Nanobody substitutions against a bacterial ArsC family transcriptional regulator

The surface covered by this nanobody, on a bacterial ArsC family transcriptional regulator, consists of a strand and neighboring helices and loops, where aromatic side chains lie among lysines and aspartates. All structures and binding outcomes described here come from computation, not measurement.

Target sequence: MSISVYGIKNCNTMKKAFDWLAAKGLSYDFHDYKKAGISDEKIAEWMEQVEPAKLINNRGTTFRKFSDEMKANFKDAAVAKEMMLENQSVIKRPIIEKDGKVVVMGFDDEEYSKVFA

Starting nanobody: QVQLQESGGGLVQAGGSLRLSCAASGRTFNILIMGWYRQAPGKERELVATITLGGSAYYADSVRGRFTIARDNAKNTVYLQMNSLNPEDTAVYYCNADRYDTSLGPMLEYWGQGTQVTVSS

Backbone model:
């Protein structure tokens, strides 16, 4: 089982995810998209698995900084992809892959328990 | 409580190669990301390359194809193989590590003291 955690270091949701995985003795590979960015290819791969708008954190400060037009249309796949490429901080965090597949976004103890059981 | 020690810097002619090493010591468990930054005179420190615990590498565009980052997790050591060096690569190169410890809270970032790389034309 390989676990990849995509996100930004130093945020409360990331801390909850890291602590949960550590408490279960699960090893993971952390990808910091503020340092390394996120490729067009990875975003496209995620959008084949998850509805594009669900990848967007529309309640944070980064989302609020986009134009009113983009914010109004963020559910459109092309707009969502443009937003994620323009500023990776708008991407939900963490996005966790298990064996190459997206299994969770954000943190929910019950959901994590089902997925990593 | 992680100490980072760089080595392998020096003077090299354009077109040449150098290999930087950085060994981590102290509390080295859960070093999730290691990497290299550089700072040329009068410029801001910039990211050169990173490598995750699982071996996934990222490179700045200016070095992609010329530099290779590698990591030996058993030795807690990161390497930067720098090929086809040009004078614009002249900088102090800093080792960097991100470590996570549940008992300490947030992820902690550590820096080495830096090693000079000088590329002459």
């Amino acid at each position: 089982m390989s676990i990849s955690v995509y996100g930004i270091k130093n945020c409360n949701t990331m801390k909850k995810a890291f602590d949960w995985l550590a408490a279960k003795g699960l090893s993971y590979d952390f990808h910091d998209y503020k340092k390394a960015g996120i490729s067009d290819e990875k975003i496209a791969e995620w959008m084949e698995q998850v509805e594009p708008a669900k990848l967007i954190n529309n309640r944070g400060t980064t989302f609020r900084k986009f134009s009113d037009e983009m914010k109004a249309n963020f559910k459109d796949a092309a707009v969502a992809k443009e937003m994620m490429l323009e500023n990776q901080s708008v991407i939900k965090r963490p996005i966790i892959e298990k064996d190459g597949k997206v299994v969770v976004m954000g943190f929910d103890d019950e959901e994590y328990s089902k997925v990593f059981a | 409580q992680v100490q980072l020690q760089e080595s392998g810097g020096g003077l090299v002619q354009a077109g040449g190669s150098l290999r930087l090493s950085c060994a981590a010591s102290g509390r080295t468990f859960n070093i999730l990301i290691m990497g290299w930054y550089r700072q040329a005179p009068g410029k801001e420190r910039e990211l050169v390359a990173t490598i995750t615990l699982g071996g996934s590498a990222y490179y700045a565009d200016s070095v992609r194809g010329r530099f290779t980052i590698a990591r030996d997790n058993a030795k807690n050591t990161v390497y930067l193989q720098m090929n086809s060096l040009n004078p614009e690569d002249t900088a102090v190169y800093y080792c960097n590590a991100d470590r996570y410890d549940t008992s300490l809270g947030p992820m902690l970032e550590y820096w080495g003291q830096g090693t000079q790389v000088t590329v002459s034309s």

Numbering runs sequentially along each chain, without an antibody scheme. Substitutions are always in the binder, whose three recognition loops are CDR1, CDR2 and CDR3. Each variant is built from, and compared with, the best design so far.

What does p.Leu32Arg do in CDR1? It brings a large predicted loss. Leucine rests against target Tyr28 and Phe30. With arginine the nanobody sits differently, and the new residue forms a salt bridge with target Glu51, touches Gln49 and hydrogen bonds to the Met47 backbone. The original aromatic patch probably suits a nonpolar side chain better than a charged one.

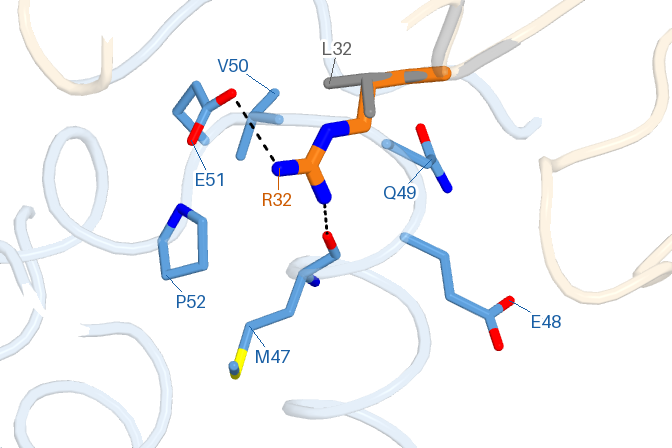
The p.Leu32Arg site near target Met47, Gln49 and Glu51, with the binders superimposed, the old side chain gray, the new one orange and target residues blue. Throughout, dashed lines are the polar contacts of just the one model drawn; the text follows the consensus of the predictions, so the two can differ.

How does p.Tyr100Asn fare in CDR3? It underperforms badly in silico. Tyrosine lies against target Phe18 and hydrogen bonds to Asp19, whereas the variant cannot be placed reliably. Asparagine can also form hydrogen bonds, but likely lacks the reach and broad ring surface to serve both partners.

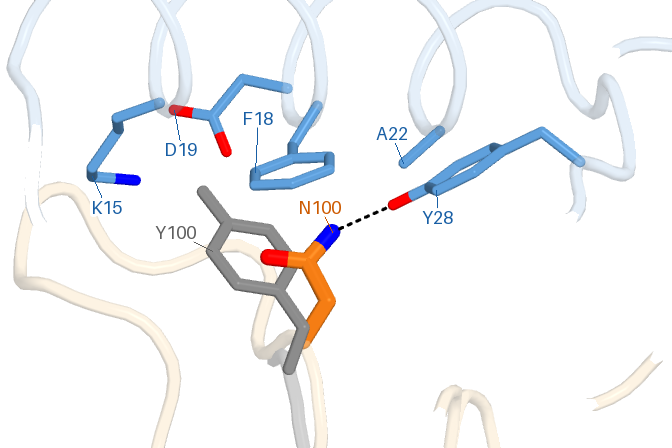
The p.Tyr100Asn site with target Phe18, Asp19 and Ala22.

What follows from p.Tyr58Ile in CDR2? The predicted effect is strongly negative. Tyrosine covers target Ala36, and no dependable arrangement of the complex emerges with isoleucine. Hydrophobicity alone seems insufficient, perhaps because a short, branched side chain cannot reproduce the ring's flat face.

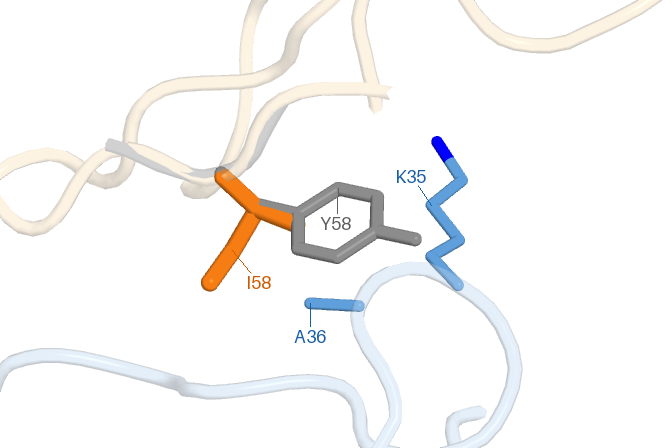
The p.Tyr58Ile variant overlaid on the earlier pose, beside target Lys35 and Ala36.

Does shortening an acid in CDR3, p.Glu109Asp, matter? It gives a predicted gain and is carried forward. Both side chains form a salt bridge with target Lys9, so the contacts do not explain the difference. Aspartate may hold the same charge in place with less flexibility to lose.

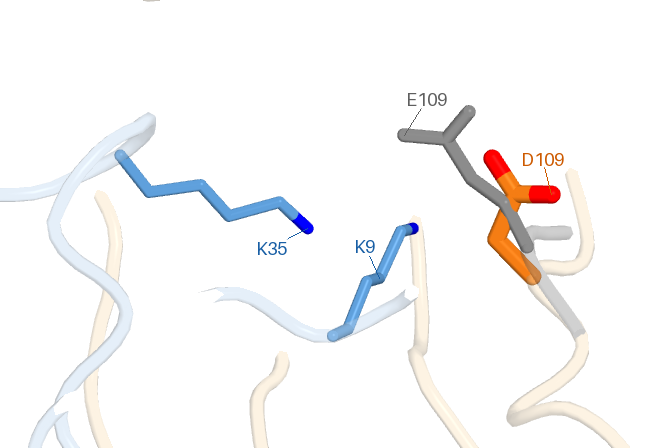
The p.Glu109Asp site with target Lys9 and Lys35.

What about p.Asn30Gly in CDR1? This variant outperforms the best design so far in silico and replaces it. Neither residue makes lasting contact with the target. Any benefit is presumably indirect, possibly through the wider range of backbone shapes that glycine allows.

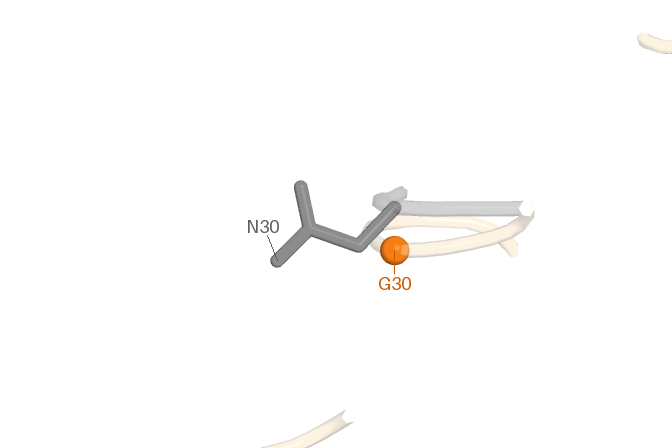
The p.Asn30Gly site, with no target residue near enough to draw.

How does the hydrophobic exchange p.Met107Leu turn out in CDR3? It is expected to hurt greatly. Methionine nestles against target Lys9, Phe18 and Phe30, while its backbone hydrogen bonds to Asn10. Leucine retains only the Lys9 and Phe30 contacts. Binder Tyr100 now reaches target Ala22 and binder Pro106 settles against target Asn10, but these additions do not compensate. Methionine's long, flexible chain appears to fit this site better than a branched one.

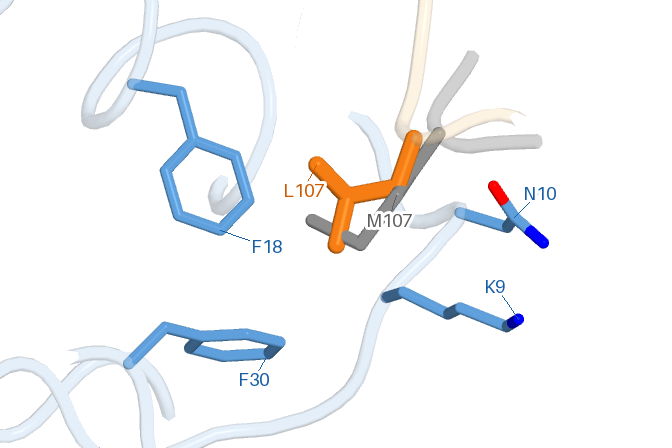
The p.Met107Leu site with target Lys9, Asn10, Phe18 and Phe30.

What happens with p.Ser56Pro/p.Gly105Ala, in CDR2 and CDR3? The pair produces a large predicted loss. Serine only grazes target Asp29 and His31, while proline presses against His31; position 105 brushes target Lys15 either way. Meanwhile, binder Thr52 and Leu53 lose their hydrogen bonds to target Asp29, and binder Met107 loses its bond to target Asn10. Proline may distort CDR2, although neither substitution is tested alone.

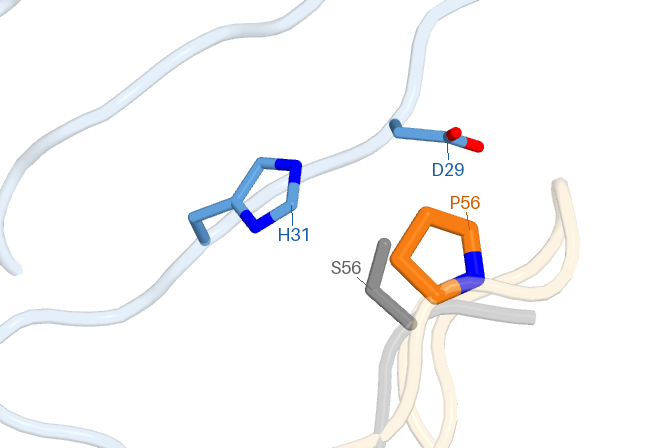
The p.Ser56Pro site with target Asp29 and His31.

Where does p.Asp98Leu/p.Met107Glu, which relocates a negative charge within CDR3, leave the design? It underperforms by a wide margin in silico. Binder Asp98 had formed salt bridges with target Lys9 and Lys35, and the variant has no trustworthy placement. Removing that acid and putting another beside target Phe18 and Phe30 could each be costly, but their shares cannot be separated.

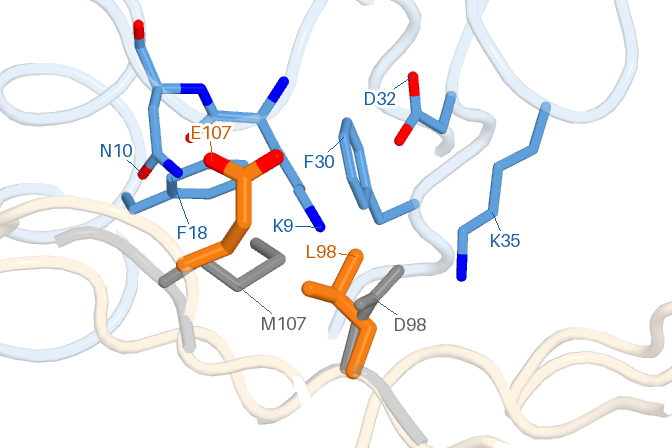
The p.Asp98Leu/p.Met107Glu variant overlaid on the earlier pose, with target Lys9, Phe18, Phe30 and Lys35.

And what does p.Asp98Trp do by itself? Its predicted effect is severely negative, and the nanobody's position becomes uncertain. Tryptophan is bulky and cannot form the salt bridges to the two target lysines. This suggests that aspartate's attraction to them outweighs any repulsion from nearby target Asp32, though crowding could also contribute.

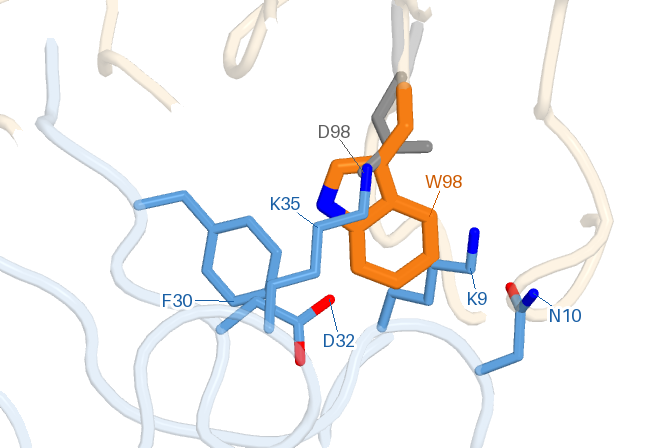
The p.Asp98Trp variant overlaid on the earlier pose, with target Lys9, Asp32 and Lys35.

What comes of adding positive charges to CDR2 and CDR3 through p.Leu53Lys/p.Tyr100Arg? The combination is expected to hurt badly, and it yields no convincing complex. Binder Leu53 bonds to target Asp29 through its backbone, which lysine could in principle also do. Losing the tyrosine at target Phe18 and Asp19 is a plausible cause, given the asparagine result, but the lysine may share responsibility.

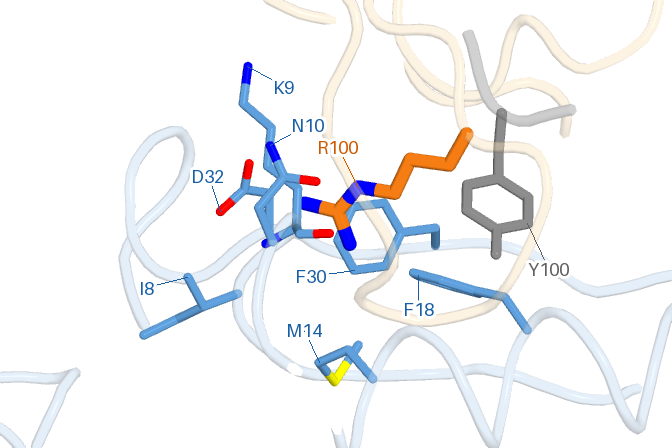
The p.Tyr100Arg site overlaid on the earlier pose, with target Lys9, Phe18 and Phe30.

How does a different ring, p.Tyr58His, perform? The predicted loss is large. Histidine keeps tyrosine's contact with target Ala36 and adds a hydrogen bond to its backbone, but binder framework residue Leu47 no longer leans on target Lys35. Together with the isoleucine result, this suggests that the larger ring helps seat this edge of the interface. An extra hydrogen bond need not mean a better design.

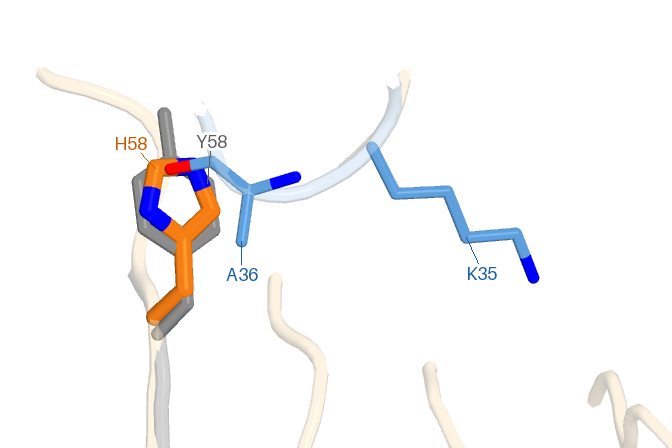
The p.Tyr58His site with target Lys35 and Ala36.

What is the effect of p.Pro106Arg in CDR3? It is expected to help, and it joins the best design so far. Proline skims target Asn10, while arginine has no consistent partner on the target. The contacts leave this improvement unexplained, though replacing a rigid proline could let the loop settle differently.

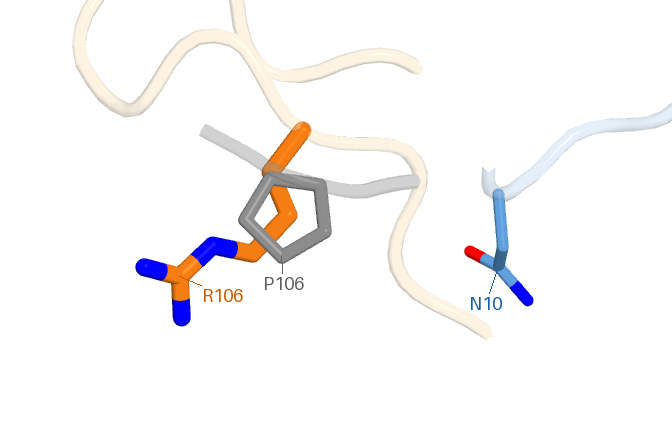
The p.Pro106Arg site with target Asn10.

How do two serines, p.Phe29Ser/p.Gly105Ser, change things? The predicted effect is positive, and both are kept. In CDR3, glycine only brushes target Lys15 and Asp19, whereas serine hydrogen bonds to Asp19. CDR1 position 29 has no persistent target contact before or after. A small hydroxyl suits a neighboring carboxylate, making the new bond an attractive explanation, but either substitution could contribute.

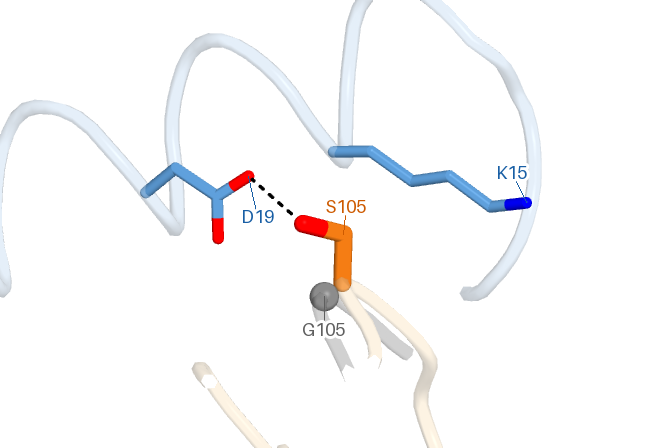
The p.Gly105Ser site with target Lys15 and Asp19.

What results from p.Ser105Gly/p.Arg106Leu? The variant underperforms in silico, so serine and arginine stay. Glycine gives up the hydrogen bond to target Asp19. Leucine lightly touches target Asn10 and removes a positive charge that by now lies near target Lys15. The result fits a useful role for binder Ser105, although the accompanying substitution prevents a firm conclusion.

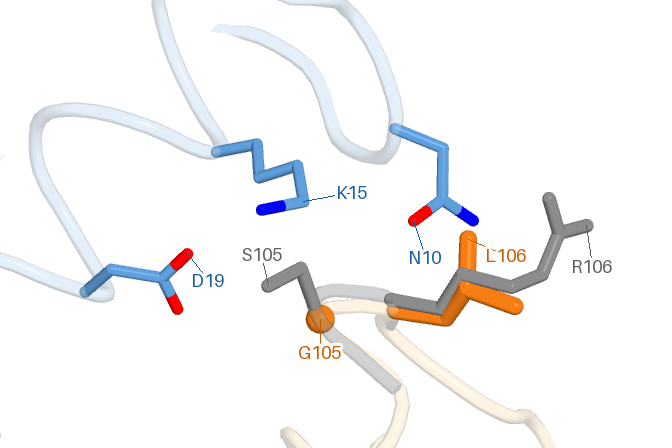
The p.Ser105Gly/p.Arg106Leu sites with target Asn10, Lys15 and Asp19.

How does p.Tyr100Ile/p.Met107His compare? It shows a large predicted loss. Isoleucine still meets target Phe18, but loses tyrosine's packing against Asp19 and its hydrogen bonds to Asp19 and the Lys15 backbone. Histidine keeps methionine's partners. Binder Ile33 and Thr50 gain contacts with target Lys35, and binder Asp109 recovers a salt bridge to target Lys9 that had lapsed. The missing tyrosine bonds, or a more polar residue against the target's phenylalanines, may outweigh these additions.

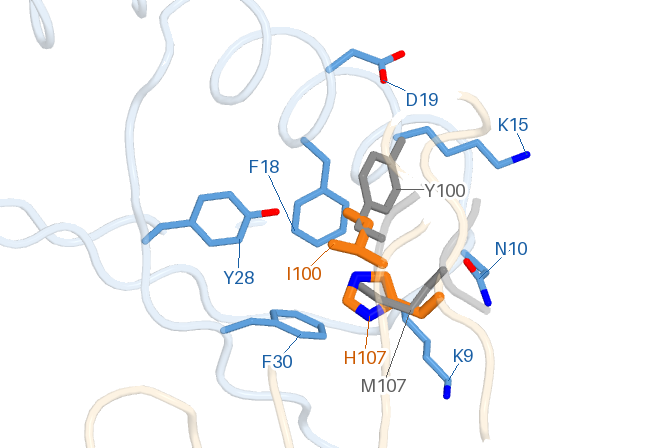
The p.Tyr100Ile/p.Met107His sites with target Lys9, Lys15, Phe18, Asp19 and Phe30.

What does p.Arg106Asn do? Its predicted effect is about neutral, and arginine is retained. Asparagine grazes target Lys15 without placing a like charge beside it. Since that brings no clear change, arginine's charge seems neither essential nor especially costly, and the earlier gain here may owe more to removing proline.

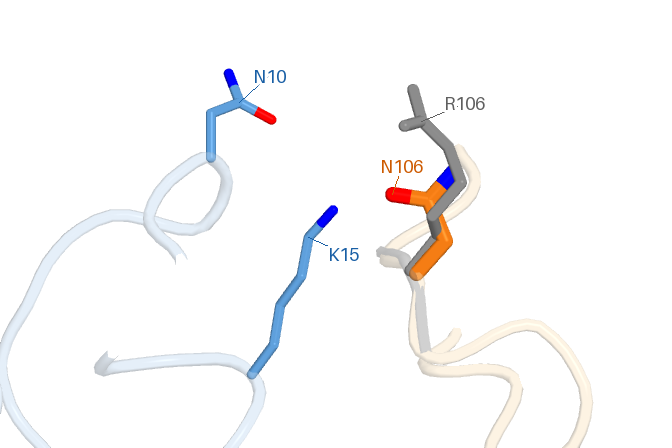
The p.Arg106Asn site with target Asn10 and Lys15.

The best design overall carries p.Phe29Ser/p.Asn30Gly/p.Gly105Ser/p.Pro106Arg/p.Glu109Asp. It far outperforms the starting nanobody in silico, and its interface is modelled with confidence.

Final sequence: QVQLQESGGGLVQAGGSLRLSCAASGRTSGILIMGWYRQAPGKERELVATITLGGSAYYADSVRGRFTIARDNAKNTVYLQMNSLNPEDTAVYYCNADRYDTSLSRMLDYWGQGTQVTVSS

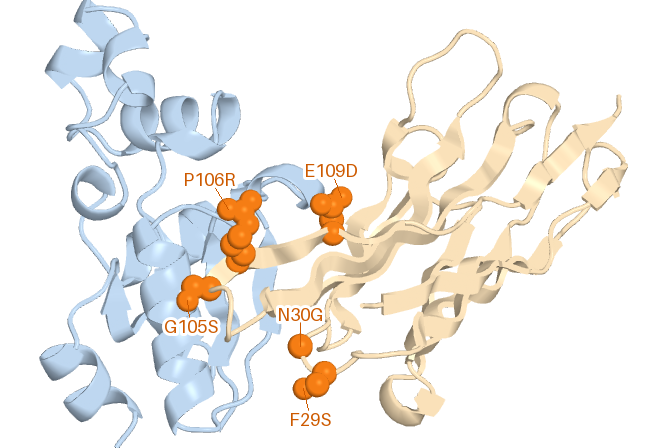
The whole final complex, with the target pale blue, the binder pale orange and side chains that differ from the start shown as orange spheres.

Against this target, the predictions favor a CDR3 with a small acid at 98 between target Lys9 and Lys35, tyrosine at 100 spanning target Phe18 and Asp19, and flexible, nonpolar methionine at 107 against target Phe18 and Phe30. In the other loops, they favor a hydrophobic residue such as binder Leu32 on target Tyr28 and Phe30, the full ring of binder Tyr58 over target Ala36, and a CDR2 shape that lets binder positions 52 to 54 hydrogen bond to target Asp29.

The predicted gains lie around that core: the shorter acid at binder position 109, glycine at 30, arginine or asparagine in place of proline at 106, and serines at 29 and 105 together, the latter reaching target Asp19. The predictions argue against placing charges on the aromatic patch, removing the acid at 98, shrinking either interface tyrosine, replacing methionine 107 even with leucine, or combining proline at 56 with alanine at 105.